User: The target is a DUF4440 domain-containing protein from a Blastocatellia bacterium.

Target sequence: MKSIFAAAALITVLSLCNLTDKLKPSANSNDRQTTTAEKENSEADREAVKNELMKLEKELTDASFAGDISVLARSIADDYVGTGADGSTQTKNQLLASTKPDKVTKSWTITDAQLVSLSKDSAVLTYVQTQLLRNGRTFRARITDTFVKRDGHWLIQAEQQTIMK

Starting antibody Fv: VH: EVQLLESGGGLVQPGGSLRLSCAASGFTINDYYMMWVRQAPGKGLEWVSGISQFGDGTVYADSVKGRFTISRDNSKNTLYLQMNSLRAEDTAVYYCAYDKYDPETGYTDAIWGQGTMVTVSS VL: DIQMTQSPSTLSASVGDRVTITCRASQSIYDSLAWYQQKPGKAPKLLIYKASKLQSGVPSRFSGSGSGTEFTLTISSLQPDDFATYYCQQLLYSFTFGQGTKVEIK

The two are predicted to dock like this:
Amino acid sequence: MKSIFAAAALITVLSLCNLTDKLKPSANSNDRQTTTAEKENSEADREAVKNELMKLEKELTDASFAGDISVLARSIADDYVGTGADGSTQTKNQLLASTKPDKVTKSWTITDAQLVSLSKDSAVLTYVQTQLLRNGRTFRARITDTFVKRDGHWLIQAEQQTIMK
Amino acid sequence: EVQLLESGGGLVQPGGSLRLSCAASGFTINDYYMMWVRQAPGKGLEWVSGISQFGDGTVYADSVKGRFTISRDNSKNTLYLQMNSLRAEDTAVYYCAYDKYDPETGYTDAIWGQGTMVTVSS
Amino acid sequence: DIQMTQSPSTLSASVGDRVTITCRASQSIYDSLAWYQQKPGKAPKLLIYKASKLQSGVPSRFSGSGSGTEFTLTISSLQPDDFATYYCQQLLYSFTFGQGTKVEIK
């Protein structure tokens, strides 16, 4: 069994995920004028959100390897869908049910993090996760997370993993 | 053609040191876990040490831990084994190998070099 | 280090015999076990990976079974090409080999 993130390693029942793009932005207009101070604040706000989401990712990754279901449950959206490298899909309940302490991963790191998009209530973050196993083998995956902000809290709504060579 | 060629073996007295090299050709070692495996004359295979593609994941067999150091130089496409405090029981042919591993399927296969002989004797 | 113990150390058999080699791990390795065949002067050849999966090009008379701490390599009908030394190897915590089983002609 391999695990890049708890979602990918699971012996869950496969189901087809109909990823309908129902997230239509309200089409309107953010037509406000941007001043120089407003533009600099917007860049600082974007960097602050990126840092916040990366901290959340690191916390969730630690909890996943520790088997700490309570941390996962409060930061993953109820409508979550995970897609493993093999094309399988996973719901929040399936993710939580399959989360167990990992005994073979020695350490992990995250590199090449990019905030791909940011809106008021959504964000897309991509990064490379590298896992070092106890036998010295190393795995890398490109991970893309979709976040939604609900009641002032960022939650993971979707995650896709692609195994890297 | 893919090749691994070990060198640096020879005769050494107990307590001595040797550094083995393994030069790869026909491929780059950059993306591969690399290892050393030894086989004493007439005996079985013994895994000695392994190293991740980035050099940060090193592992050693208990029999050599603290005395041997595995390293790699990806710019020179070469794997190394520094052997210190050598003992008679370290006498063996030392093989370099890279790990063909597929995490999707759990497939694994070691691809071996030709070996270099190390003899530890007074 | 995890210990890998094979039995028997040497086995005498005739062509056509069913041959069974066992391998015990000192702690659970789940299914992270490979079987190799080695002939004198040759590099080891992979037979079985992930405890039971047959490597491409390996005859179907070879099979592997087991999980956890107990594993078996079976040759259903021994052929002349099968006289060799066989090794199990754990790949979960490190890459430890068993001590080998030599299969000899009776």

Reply: The structures and binding changes discussed here are computed predictions, not experimental observations.

User: Numbering each chain sequentially, what does VH D99L do?

Reply: VH Asp99, in CDR-H3, forms a salt bridge with target Arg137. With leucine, the design ranks far lower and has no reliable bound pose. Losing the arginine's charge partner is the likely cause.

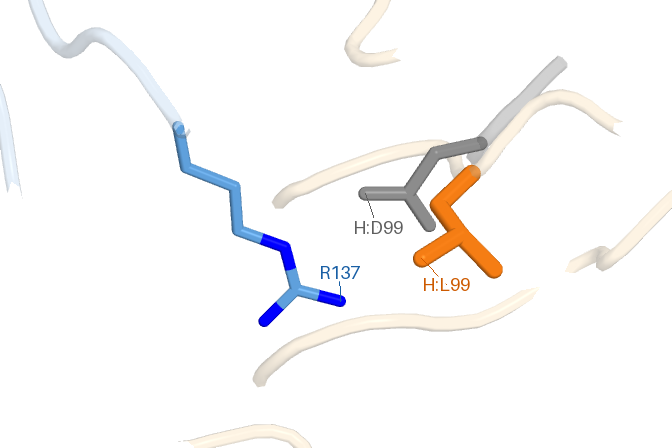
VH D99L overlaid on the earlier pose near target Arg137, with the old side chain gray, the new one orange and the target blue. In every panel, a dashed line is a polar contact in that particular model; some don't hold up in repeat predictions, and the text doesn't count them.

User: What about VH S52R?

Reply: VH Ser52, in CDR-H2, grazes target Gly136 and Thr138. The edit is predicted to impair binding severely. The Fv cannot be placed with confidence, perhaps because a long, positive side chain does not fit against this target strand.

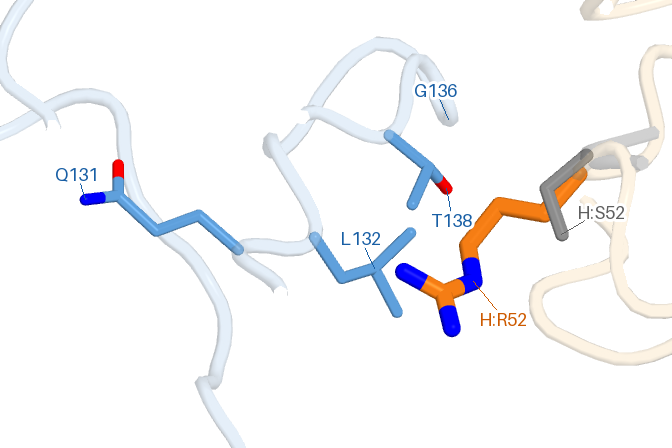
VH S52R overlaid on the earlier pose near target Gly136 and Thr138.

User: And VH V59S?

Reply: VH Val59, in CDR-H2, rests against target Asn135. Predicted affinity is about the same, so valine stays. Serine only brushes Asn135, but the pose shifts: VH Gln53 and Asp56 hydrogen-bond to target Thr138, and VH Asp31 meets target Lys165. These gains may offset the lost packing.

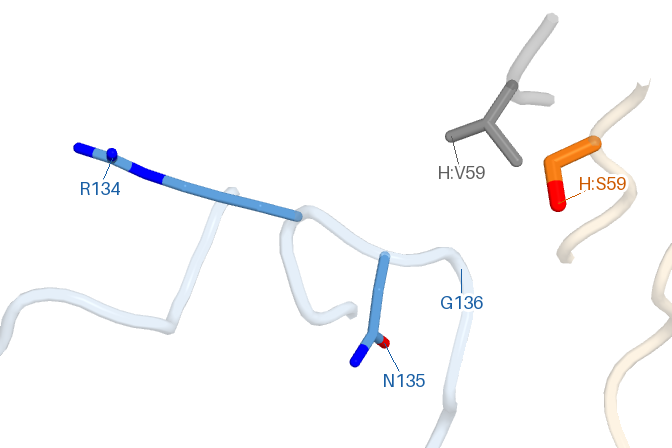
VH V59S beside target Arg134, Asn135 and Gly136.

User: What happens with VL L92I?

Reply: VL Leu92, in CDR-L3, lies against target Val104. The variant ranks higher and becomes the best design so far. Isoleucine keeps that contact while its backbone hydrogen-bonds to target Asn135, and VH Asp56 bonds to target Thr138. Branching closer to the backbone may position the loop more favorably.

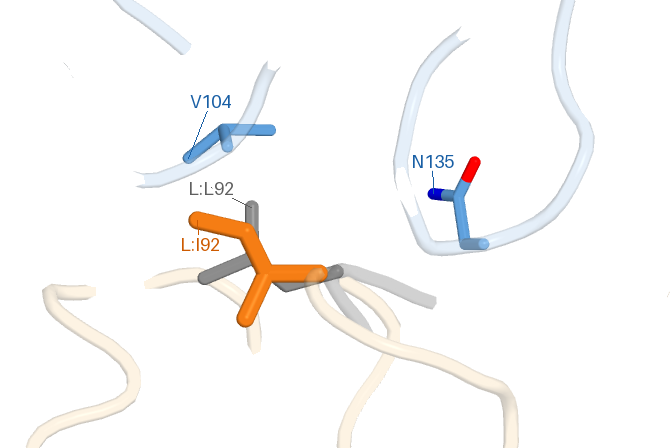
VL L92I beside target Val104 and Asn135.

User: Building on that, what does VL Y30M do?

Reply: VL Tyr30, in CDR-L1, makes glancing contact with target Lys103. The ranking is essentially unchanged, and the edit is dropped. Methionine merely skims target Val104, suggesting that neither side chain contributes much.

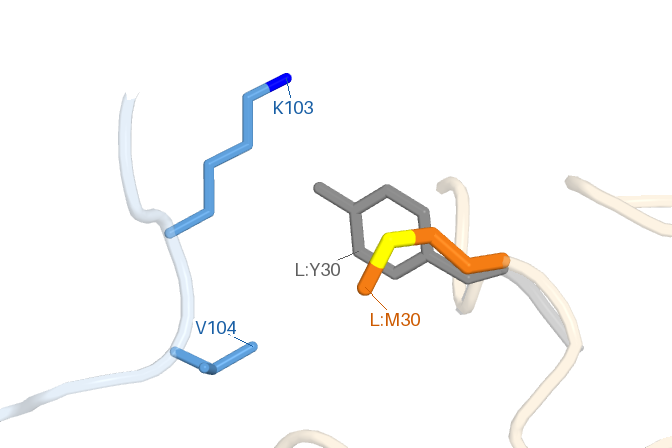
VL Y30M beside target Lys103 and Val104.

User: How about VH Y33L/D99T?

Reply: VH Tyr33, in CDR-H1, hydrogen-bonds to the target's Asn135 backbone and covers Gly136 and Arg137, while VH Asp99 pairs with that arginine. Predicted affinity is far lower, and no dependable pose emerges. The lost salt bridge could explain this, although the step does not separate the edits.

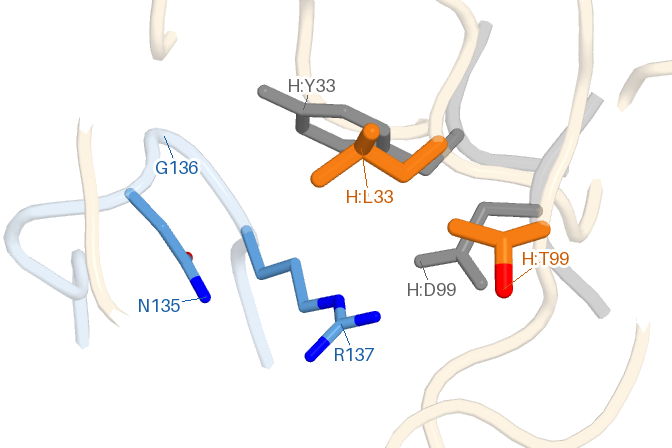
VH Y33L/D99T overlaid on the earlier pose near target Asn135, Gly136 and Arg137.

User: And VH D99S alone?

Reply: This replaces only the salt-bridge partner of target Arg137. The design ranks far lower, again without a reliable pose. A small polar residue fails as leucine does, which points to the negative charge as the important feature.

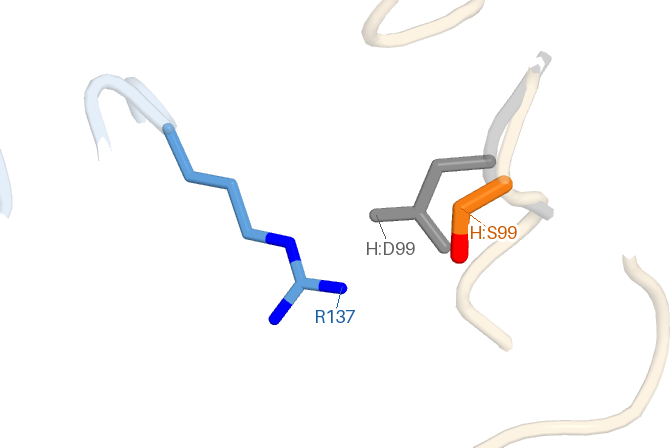
VH D99S overlaid on the earlier pose near target Arg137.

User: What does VH S52N do?

Reply: VH Ser52 still only grazes target Gly136 and Thr138. The modelled interface improves, making this the best design so far. The pose shifts, and asparagine hydrogen-bonds to the target's Gly136 backbone, although VH Asp56 loses its bond to target Thr138. The compact amide probably reaches the strand without the crowding that arginine would cause.

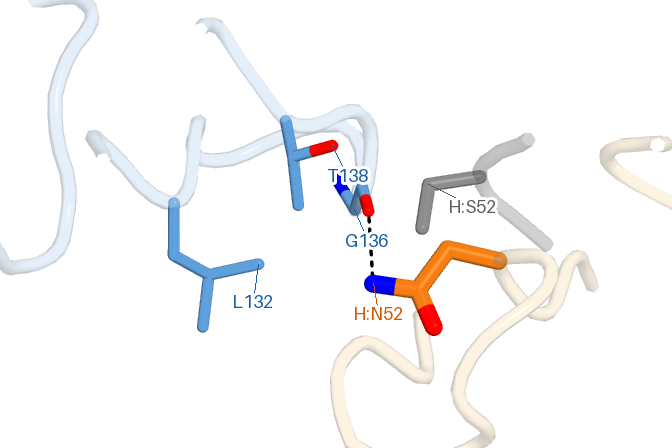
VH S52N beside target Leu132, Gly136 and Thr138.

User: What about VH Y33M/E104I?

Reply: VH Tyr33 lies across target Asn135 to Arg137 and bonds to the Asn135 backbone, while VH Glu104, in CDR-H3, touches target Ile163. The pair is predicted to improve binding and is carried forward.

VH Met33 gives up the hydrogen bond but stays against target Gly136 and Arg137, and VH Ile104 contacts target Asp86 and Ile163. In the shifted pose, VH Asn52 bonds to target Thr138 and VH Gln53 to that residue's backbone. Isoleucine may suit a nonpolar and an acidic neighbor better than glutamate does, but neither edit can be credited alone.

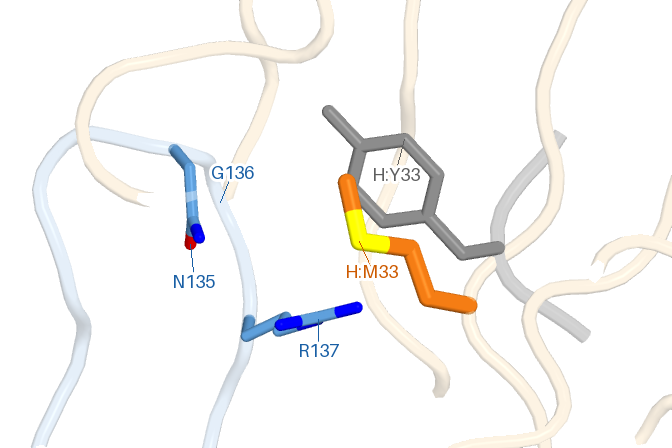
VH Y33M beside target Asn135, Gly136 and Arg137.

User: How does VH Y101S fare?

Reply: VH Tyr101, in CDR-H3, sits against target Arg137 and Phe139. Predicted affinity is lower than for the best design so far. Serine scarcely reaches the arginine, and the hydrogen bonds from VH Thr108 and Gln53 disappear. The ring probably provides packing that also steadies neighboring contacts.

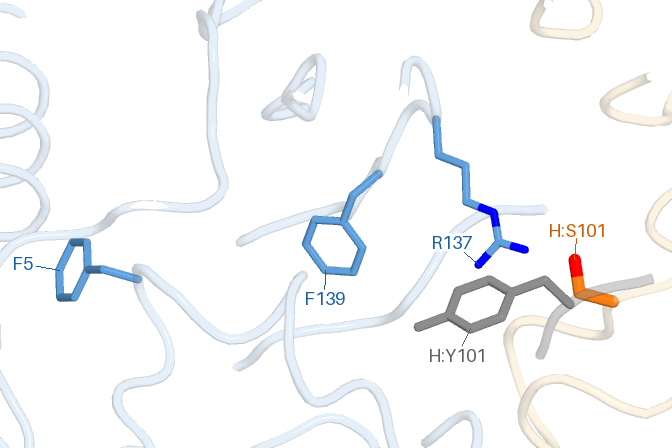
VH Y101S beside target Phe5, Arg137 and Phe139.

User: And VH M33E/VL S94R?

Reply: VH Met33 contacts target Gly136 and Arg137, and VL Ser94, in CDR-L3, lightly touches target Asn135. The modelled interface deteriorates sharply, leaving no trustworthy pose. Burying new charges may be costly, even for a glutamate near arginine, but either edit could be responsible.

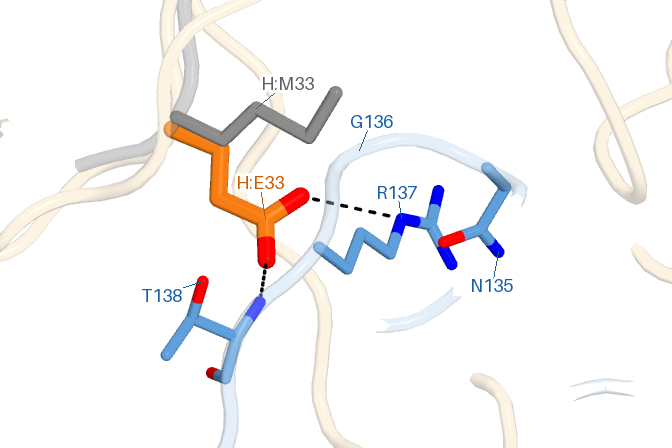
VH M33E overlaid on the earlier pose near target Asn135 to Thr138.

User: What does VH Y101F do?

Reply: This removes the hydroxyl from the ring lying against target Arg137 and Phe139. The design ranks about the same, so tyrosine remains. Phenylalanine keeps both contacts, suggesting that the ring matters and the hydroxyl is dispensable.

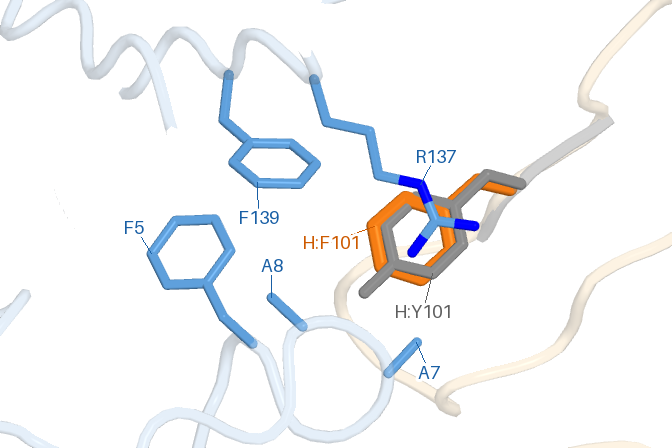
VH Y101F beside target Phe5, Arg137 and Phe139.

User: How about VH T108K/VL D31W?

Reply: VH Thr108, in CDR-H3, hydrogen-bonds to target Arg137, and VL Asp31, in CDR-L1, touches target Met1. Together the edits are predicted to impair binding. Lysine puts a positive charge beside the arginine, tryptophan finds no lasting contact, and VH Gln53 loses its bond. Repulsion is a plausible cause, though it is not isolated here.

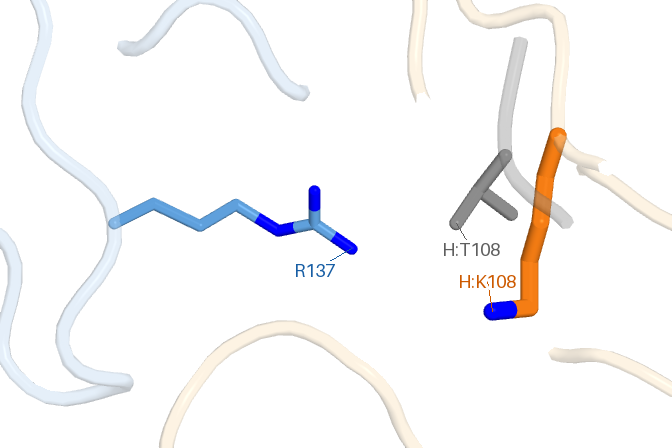
VH T108K beside target Arg137.

User: What happens with VL F95A?

Reply: VL Phe95, in CDR-L3, presses against target Asn135 and Arg137. With alanine, predicted affinity is far lower. That packing vanishes, the pose shifts, and VH Thr108 and VL Ile92 lose their hydrogen bonds. A new backbone bond from VH Thr58 to target Lys106 does not compensate. The ring seems to hold this target segment in place.

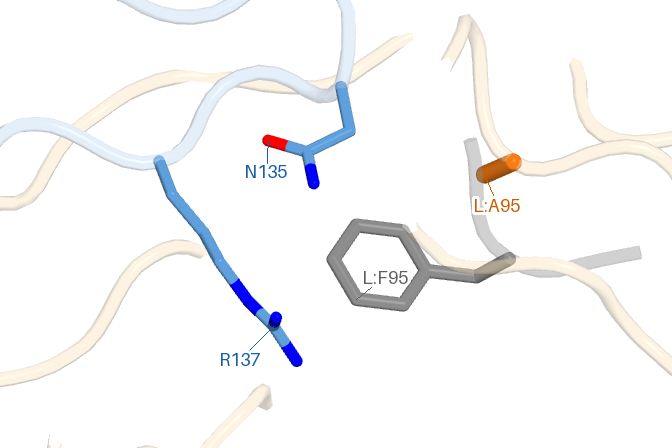
VL F95A beside target Asn135 and Arg137.

User: And VH N52H/VL D31E?

Reply: VH Asn52 touches and hydrogen-bonds to target Thr138, while VL Asp31 meets target Met1. This variant ranks far lower. Histidine keeps the contact without the bond, VH Gln53 loses its bond too, and glutamate makes no consistent contact. The bulkier ring may disturb bonding along the strand, though the VL edit could contribute.

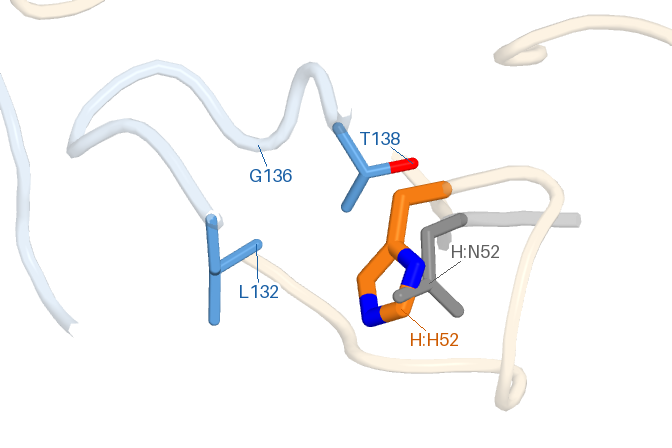
VH N52H beside target Leu132, Gly136 and Thr138.

User: What about VH Q53G/Y101V?

Reply: VH Gln53, in CDR-H2, bonds to the target's Thr138 backbone, and VH Tyr101 spans target Arg137 and Phe139. The modelled interface deteriorates. Glycine loses touch with the target, valine reaches only the arginine, and VH Thr108 loses its bond. Both smaller residues may share the blame, despite a new contact between VH Pro103 and target Ile163.

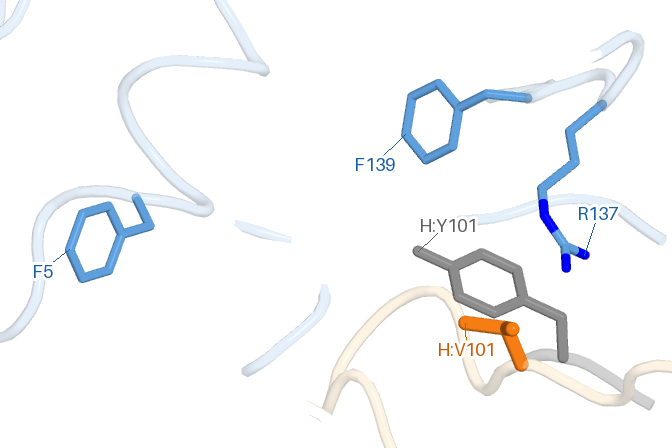
VH Y101V beside target Phe5, Arg137 and Phe139.

User: What does VH D31N/N52M do?

Reply: VH Asp31, in CDR-H1, contacts target Lys165, and VH Asn52 bonds to target Thr138. The pair is predicted to impair binding greatly. VH Asn31 has no stable contact, methionine settles against target Leu132 and Gly136, and the bonds from VH 52 and 53 to target Thr138 are gone. Nonpolar packing probably cannot replace them, although losing the charge near the lysine may also matter.

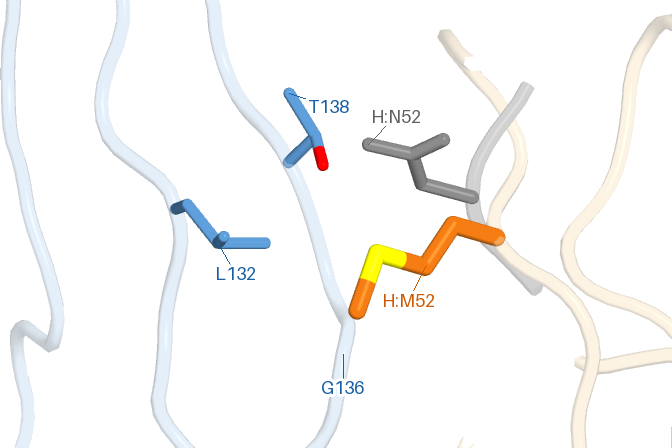
VH N52M beside target Leu132, Gly136 and Thr138.

User: Which design is best overall?

Reply: The one carrying VH Y33M/S52N/E104I and VL L92I. It ranks far higher than the start, with moderate confidence in its predicted interface.

Its sequence: VH: EVQLLESGGGLVQPGGSLRLSCAASGFTINDYMMMWVRQAPGKGLEWVSGINQFGDGTVYADSVKGRFTISRDNSKNTLYLQMNSLRAEDTAVYYCAYDKYDPITGYTDAIWGQGTMVTVSS VL: DIQMTQSPSTLSASVGDRVTITCRASQSIYDSLAWYQQKPGKAPKLLIYKASKLQSGVPSRFSGSGSGTEFTLTISSLQPDDFATYYCQQLIYSFTFGQGTKVEIK

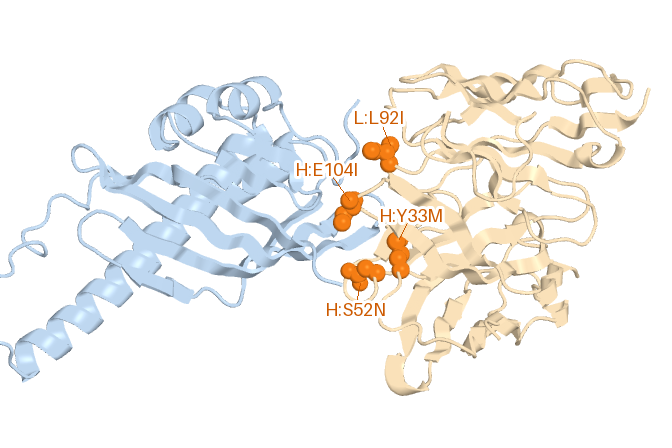
The final complex, with the target pale blue, the binder pale orange and the changed side chains as orange spheres.

User: What does this target want from a binder?

Reply: The predictions favor a close fit around target Asn135 to Phe139, centered on Arg137. That arginine is best served by a negative charge from VH Asp99, a hydrogen bond from VH Thr108, and aromatic rings at VL 95 and VH 101, where the latter can be tyrosine or phenylalanine.

They also favor a compact amide at VH 52, bonding to the target strand alongside VH Gln53, and isoleucine at VL 92, by target Val104 and Asn135. The nonpolar VH Met33 and Ile104 are supported only as a pair, while VH 59 and VL 30 tolerate the edits tried.

The predictions argue against neutralizing VH 99, removing either ring, or putting arginine at VH 52. Less certainly, since the evidence comes from paired edits, they disfavor other bulky residues at VH 52 and new charges at VH 33, VH 108 or VL 94.